Interviewer: The target is methylated-DNA--[protein]-cysteine S-methyltransferase from Alphaproteobacteria.

Target sequence: MTSGALEAGLDSPLGPLCLVASAGAPVALDWRKTSRRDADPALRVGLAWLAAYFARSPLPAQPSLAPSGPSYCQAVWQVMQQIPYGRTLSYGTVARRLALDPRVVGQACGANPLPLLVPCHRIVGADGLGGYSGAGGVAAKRFLLRHEGALPPDLFA

Starting minibinder: SEHVSPVELYLMNFRVMERAEEGELDPEEARRIISLLDRAKKENDDEFDRSQFERQMKALREALAQ

All structures and outcomes here are computed predictions, untested by experiment.

What does N13Y/E18R do to the binder?

Designer: It brings a large predicted loss. In the binder's first helix, N13 hydrogen-bonds to the backbone of target R97, and E18 forms a salt bridge with that arginine. The variant cannot be placed reliably on the target. Repulsion between R18 and target R97 is plausible, but this step does not separate the substitutions.

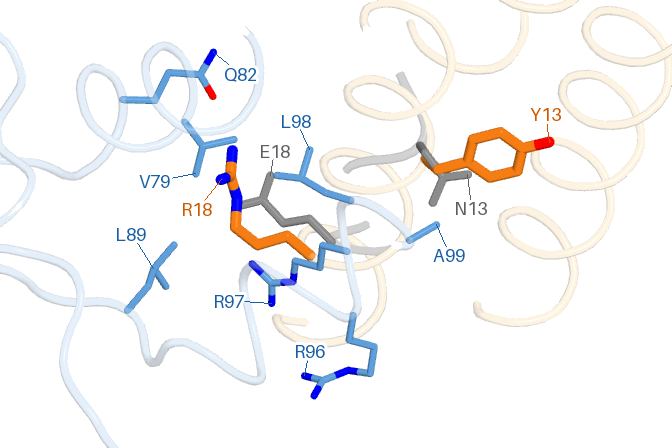
N13Y/E18R overlaid on the starting pose near target R97, with old side chains gray, new ones orange and target residues blue. Dashes in these pictures mark polar contacts in a single prediction; a bond that most other predictions lack is treated as absent in the text.

Interviewer: And E18D/E21L/K41E?

Designer: Predicted affinity falls sharply, and the binding position becomes uncertain. Leucine cannot keep E21's salt bridges to target R96 and R97, while the shorter D18 may struggle to reach R97. K41, in the second helix, only grazes target L98 and A99, though its charge reversal could also matter.

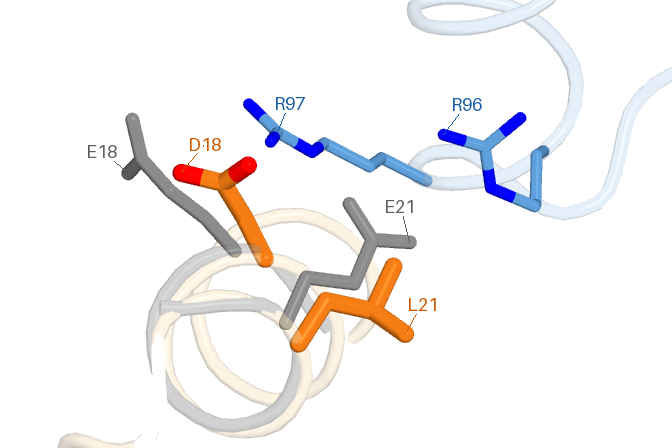
E18D and E21L superimposed on the starting pose beside target R96 and R97.

Interviewer: What about P6Y/V7H?

Designer: That pair is predicted to be very harmful. P6 just brushes target S71, while V7 rests against S71, Q74 and A75 on a target helix. No dependable arrangement emerges for the variant; the rings may fit poorly where the helices meet.

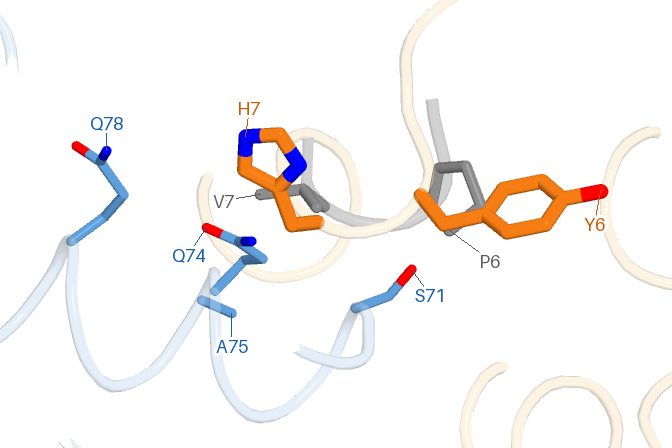
P6Y/V7H with target S71, Q74, A75 and Q78.

Interviewer: How does F14Q/M17G fare?

Designer: It gives a large predicted loss. F14 lies against target V79, L89, R97 and L98, and M17 against R97. Glutamine replaces a hydrophobic ring with a polar group, and glycine removes a side chain and tends to destabilize helices. Either could explain why the variant has no reliable placement.

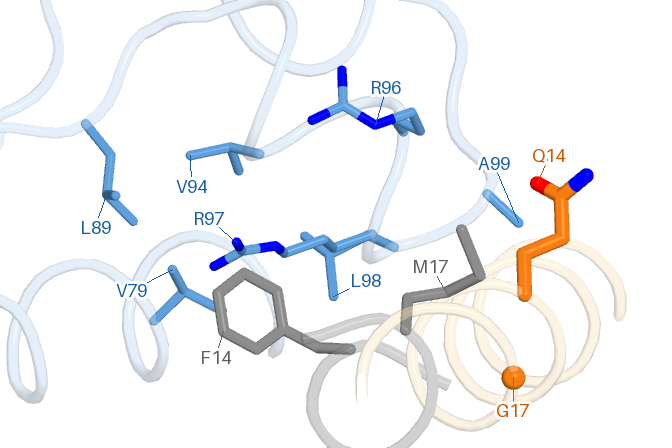
F14Q/M17G overlaid on the starting pose near target V79, L89, R97 and L98.

Interviewer: What happens with P6V/E21D/F48Q?

Designer: Predicted affinity rises, and this becomes the parent, the design that further substitutions build on. V6 settles against target S71, which proline hardly reached. D21 keeps the salt bridges to target R96 and R97, though it gives up glutamate's packing against R97. Position 48, in the third helix, has no consistent target contact before or after. No substitution can be credited alone.

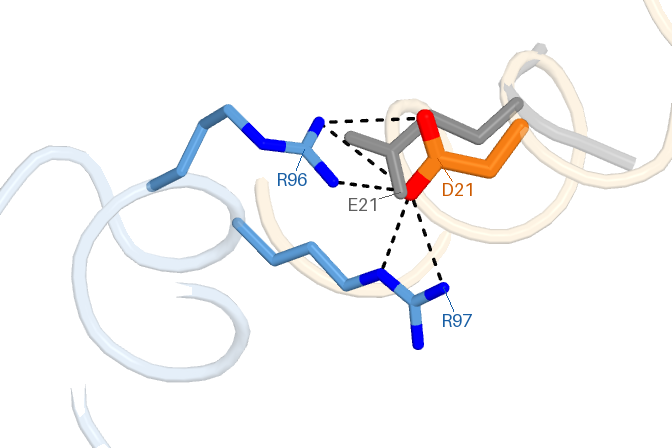
E21D beside target R96 and R97.

Interviewer: And N13E/F14E/M17Y on that parent?

Designer: The predicted loss is large, with no trustworthy bound structure. All three original residues contact target R97, yet adding acids nearby does not pay. One likely cost is putting E14's charge into the hydrophobic patch around target V79 and L98.

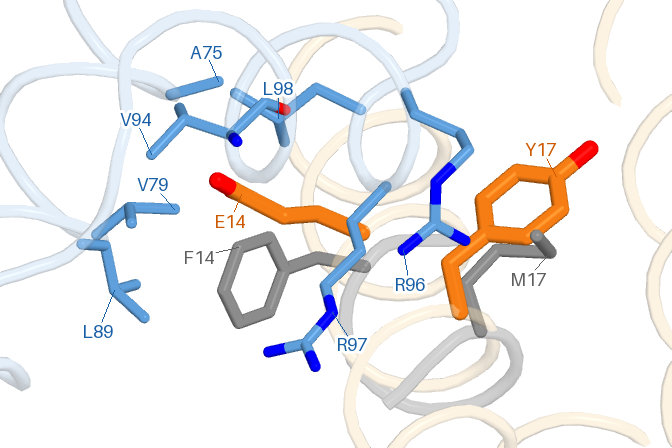
F14E and M17Y laid over the parent's pose near target V79, R97 and L98.

Interviewer: What does Y10V/F14E give?

Designer: Predicted affinity drops steeply. The parent's Y10 spreads over target Y72, A75, L98 and L100, a surface valine is probably too small to cover. With the F14 ring gone too, there is less to bury, which may be why no convincing complex is modelled.

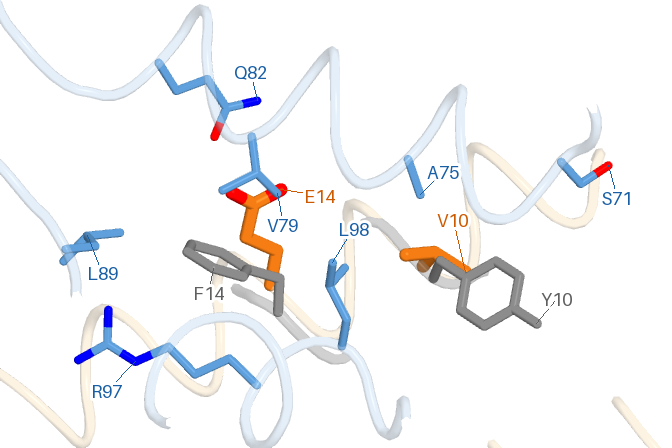
Y10V/F14E superimposed on the parent's pose near target A75, V79 and L98.

Interviewer: How about V7I/N13Y?

Designer: It is predicted to be harmless but no better, so the parent stays. I7 keeps target S71 and Q74 but loses A75. Y13 trades the hydrogen bond for packing against target R97, L98 and A99. Binder Q52 and Q56 gain hydrogen bonds to the target backbone, while Y10, L11 and F14 lose some packing, so the changes may cancel. Tolerance of Y13 here points toward E18R as the trouble in the first step.

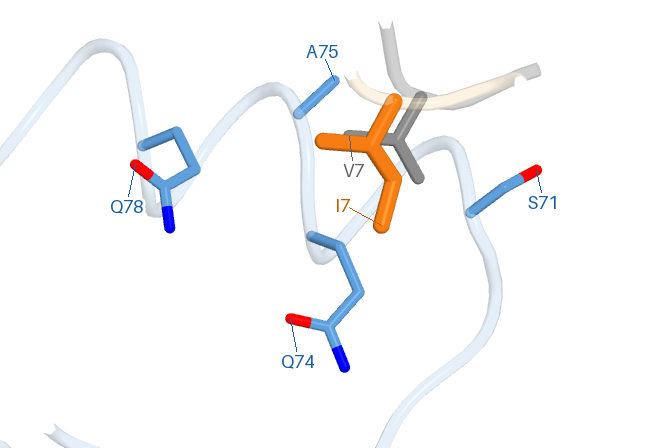
V7I against target S71, Q74, A75 and Q78.

Interviewer: What about V6F/L11W/E18Q?

Designer: That is a predicted loss. F6 still meets target S71, but W11 contacts target V79 and Q82 instead of leucine's A75 and Q78. Q18 touches target R97 without a salt bridge. Binder V7 and F14 also shed packing, and new contacts from Q52 and Q56 apparently fail to compensate.

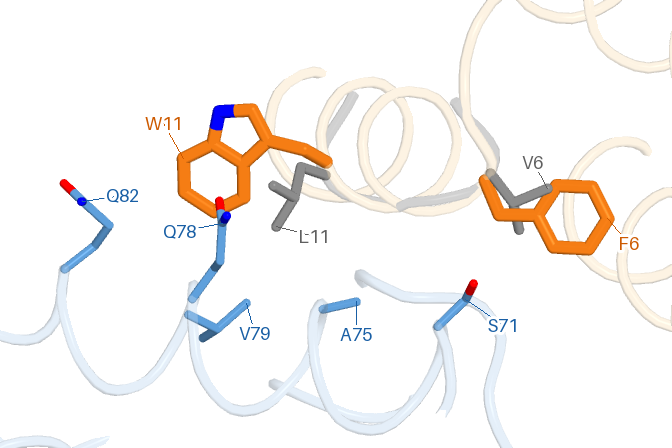
V6F and L11W with target S71, A75, Q78, V79 and Q82.

Interviewer: And Y10F/M17Q/D21N?

Designer: These are predicted to be very harmful, leaving the binder's position unresolved. Shapes change little, but Y10 loses its hydroxyl, position 17 turns polar beside target R97, and D21 loses the charge that pairs with target R96 and R97. The charge is a reasonable suspect, though it is not isolated.

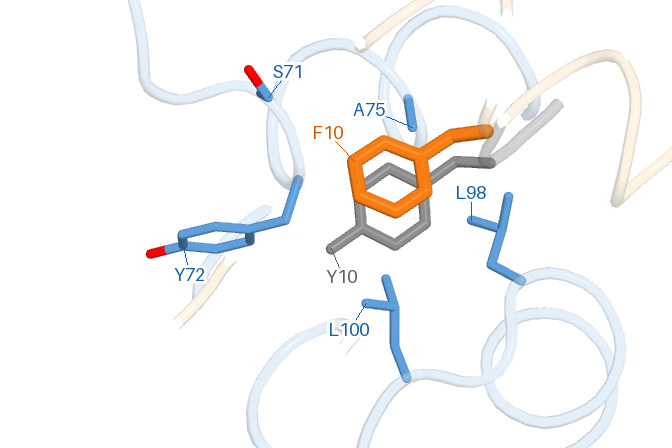
Y10F among target S71, Y72, A75, L98 and L100.

Interviewer: What comes of N13V/R61K?

Designer: A predicted gain, and both substitutions are carried forward. V13 gives up the hydrogen bond to target R97's backbone and leans on target L98, a natural partner for a nonpolar side chain. The third helix gains contacts, with Q48 on target Y72, Q52 on target L100 and R55 on target A99, although Y10 loses target L98 and F14 loses target L89. Position 61 makes no lasting contact either way, so V13 is the likelier contributor, without proof.

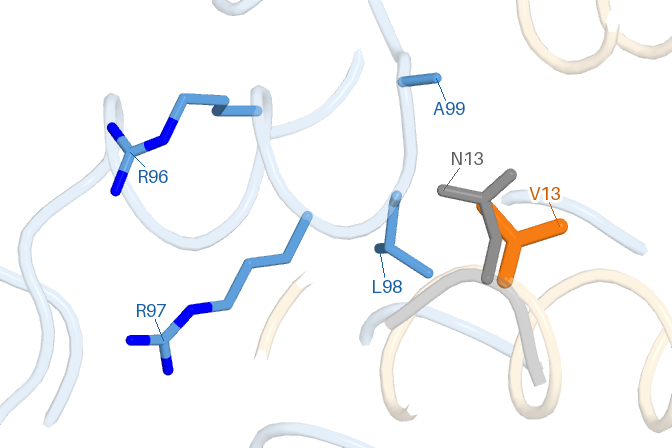
N13V near target R97, L98 and A99.

Interviewer: How does D21G/D49N/A59D do?

Designer: Predicted affinity falls a long way. G21 loses the salt bridges to target R96 and R97. N49 gives up a faint contact with target S71, and D59 presses on target A99, which alanine only skimmed. The missing salt bridges seem the simplest explanation, though the other substitutions may contribute.

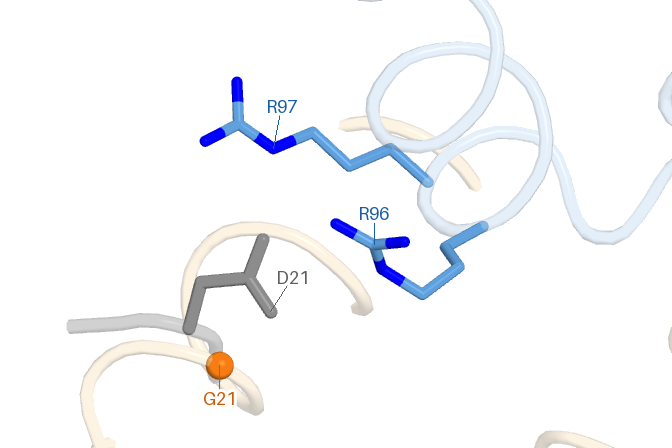
D21G opposite target R96 and R97.

Interviewer: And F14Q/Q56I?

Designer: This step is a large predicted loss. Q14 keeps the backbone hydrogen bond with target R97 and adds a hydrogen bond to target Q82, but loses target V79. I56 still touches target A99 but cannot make glutamine's hydrogen bond to the L98 backbone. Binder D21 also loses its bridge to target R97, and R55 its contact with target A99. The new polar contact appears a poor exchange.

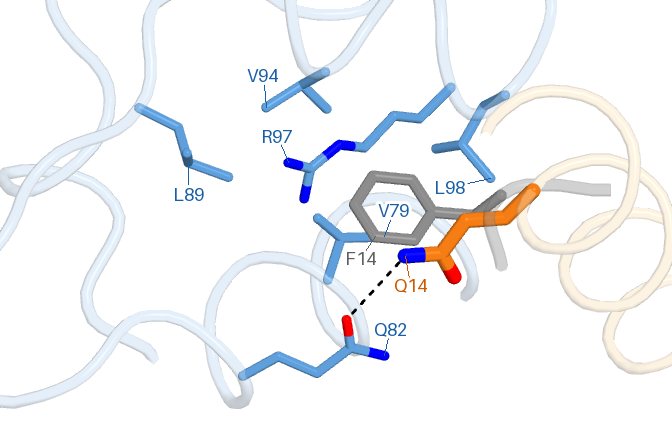
F14Q with target V79, Q82, R97 and L98.

Interviewer: What about S35K/Q52N?

Designer: The pair is predicted to be helpful and gives the new parent. N52 sits against target L100 just as glutamine did, and position 35, in the second helix, has no persistent target contact in either form. The contacts do not explain this gain.

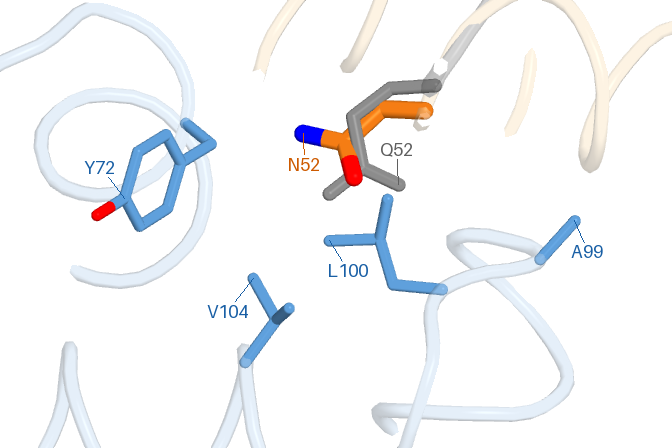
Q52N near target Y72, A99, L100 and V104.

Interviewer: What does Y10F/N52I change?

Designer: Predicted affinity holds about level, and the parent is kept. F10 retains target S71, Y72 and A75 but loses L100, while I52 keeps target L100 and adds Y72. Binder R55 gains a hydrogen bond to target A99's backbone but leaves D101; V13 loses its packing and F14 its backbone hydrogen bond. Y10's hydroxyl seems dispensable, at least alongside I52.

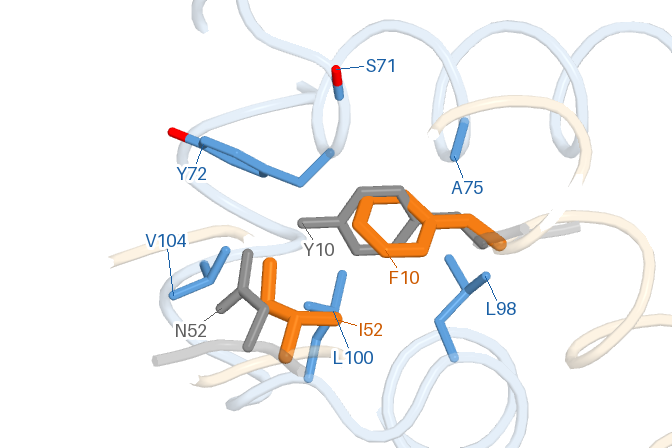
Y10F/N52I with target S71, Y72, A75 and L100.

Interviewer: And D21E/E28K?

Designer: It is predicted to be neutral, so the parent stands. E21 keeps the salt bridges to target R96 and R97 and regains packing on R97, while position 28 stays out of regular contact. This suggests that charge matters more than length at position 21.

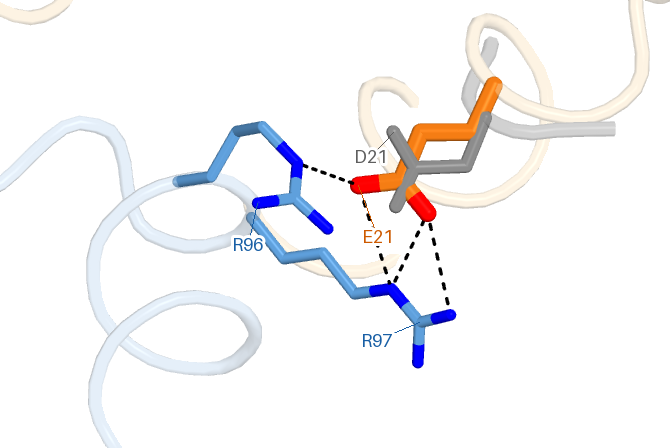
D21E facing target R96 and R97.

Interviewer: How about F14W/E18R?

Designer: Predicted affinity falls heavily, and no reliable placement is found. Tryptophan may be too bulky for F14's site among target V79, R97 and L98, and R18 puts a positive charge where E18 paired with target R97. Either could be responsible.

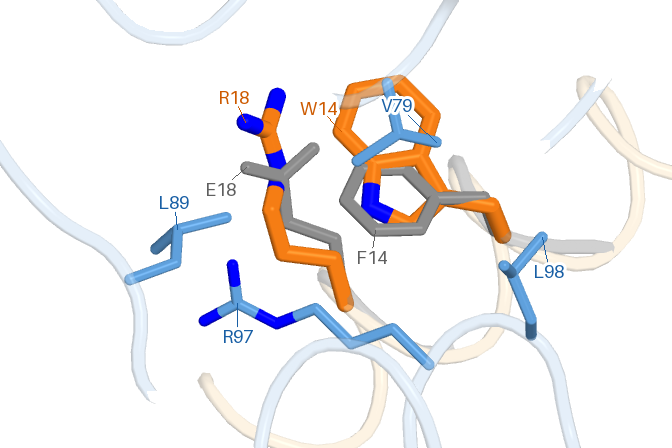
F14W/E18R overlaid on the parent's pose near target V79, L89, R97 and L98.

Interviewer: Which design is best overall?

Designer: The one carrying P6V/N13V/E21D/S35K/F48Q/Q52N/R61K, a large predicted gain over the start, with a confidently modelled interface.

Its sequence: SEHVSVVELYLMVFRVMERADEGELDPEEARRIIKLLDRAKKENDDEQDRSNFERQMKALKEALAQ

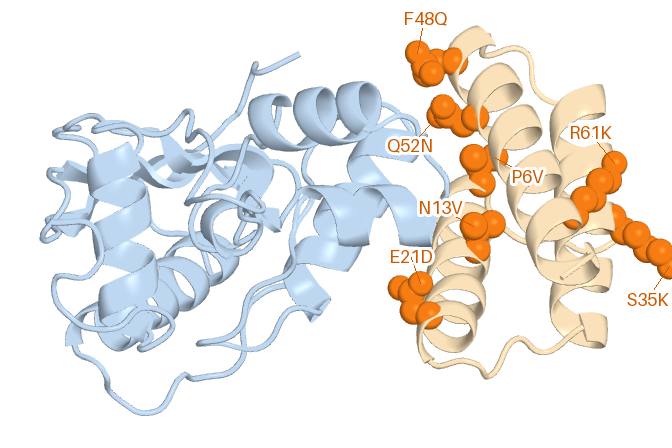
The whole final complex, with the target pale blue, the binder pale orange and side chains that differ from the start as orange spheres.

Interviewer: What does this target want from a binder?

Designer: The predictions favor a first helix with a hydrophobic face followed by acids. Compact V6 and V7 sit by target S71, an aromatic ring at 10 covers target Y72 and A75, and L11 meets target A75 and Q78. V13 and F14 share target L98, with F14 also reaching V79. M17 and E18 engage target R97, and either aspartate or glutamate at 21 pairs with target R96 and R97. From the third helix, polar Q48, N52, R55 and Q56 add contacts with target Y72 and the stretch from L98 to D101.

The predictions disfavor variants that replace F14 with a polar residue or tryptophan, remove the negative charge at 18 or 21, shrink the ring at 10 to valine, replace M17, or put bulky rings at 6, 7 or 11. Those substitutions all came with others, so each warning is an inference from combined changes.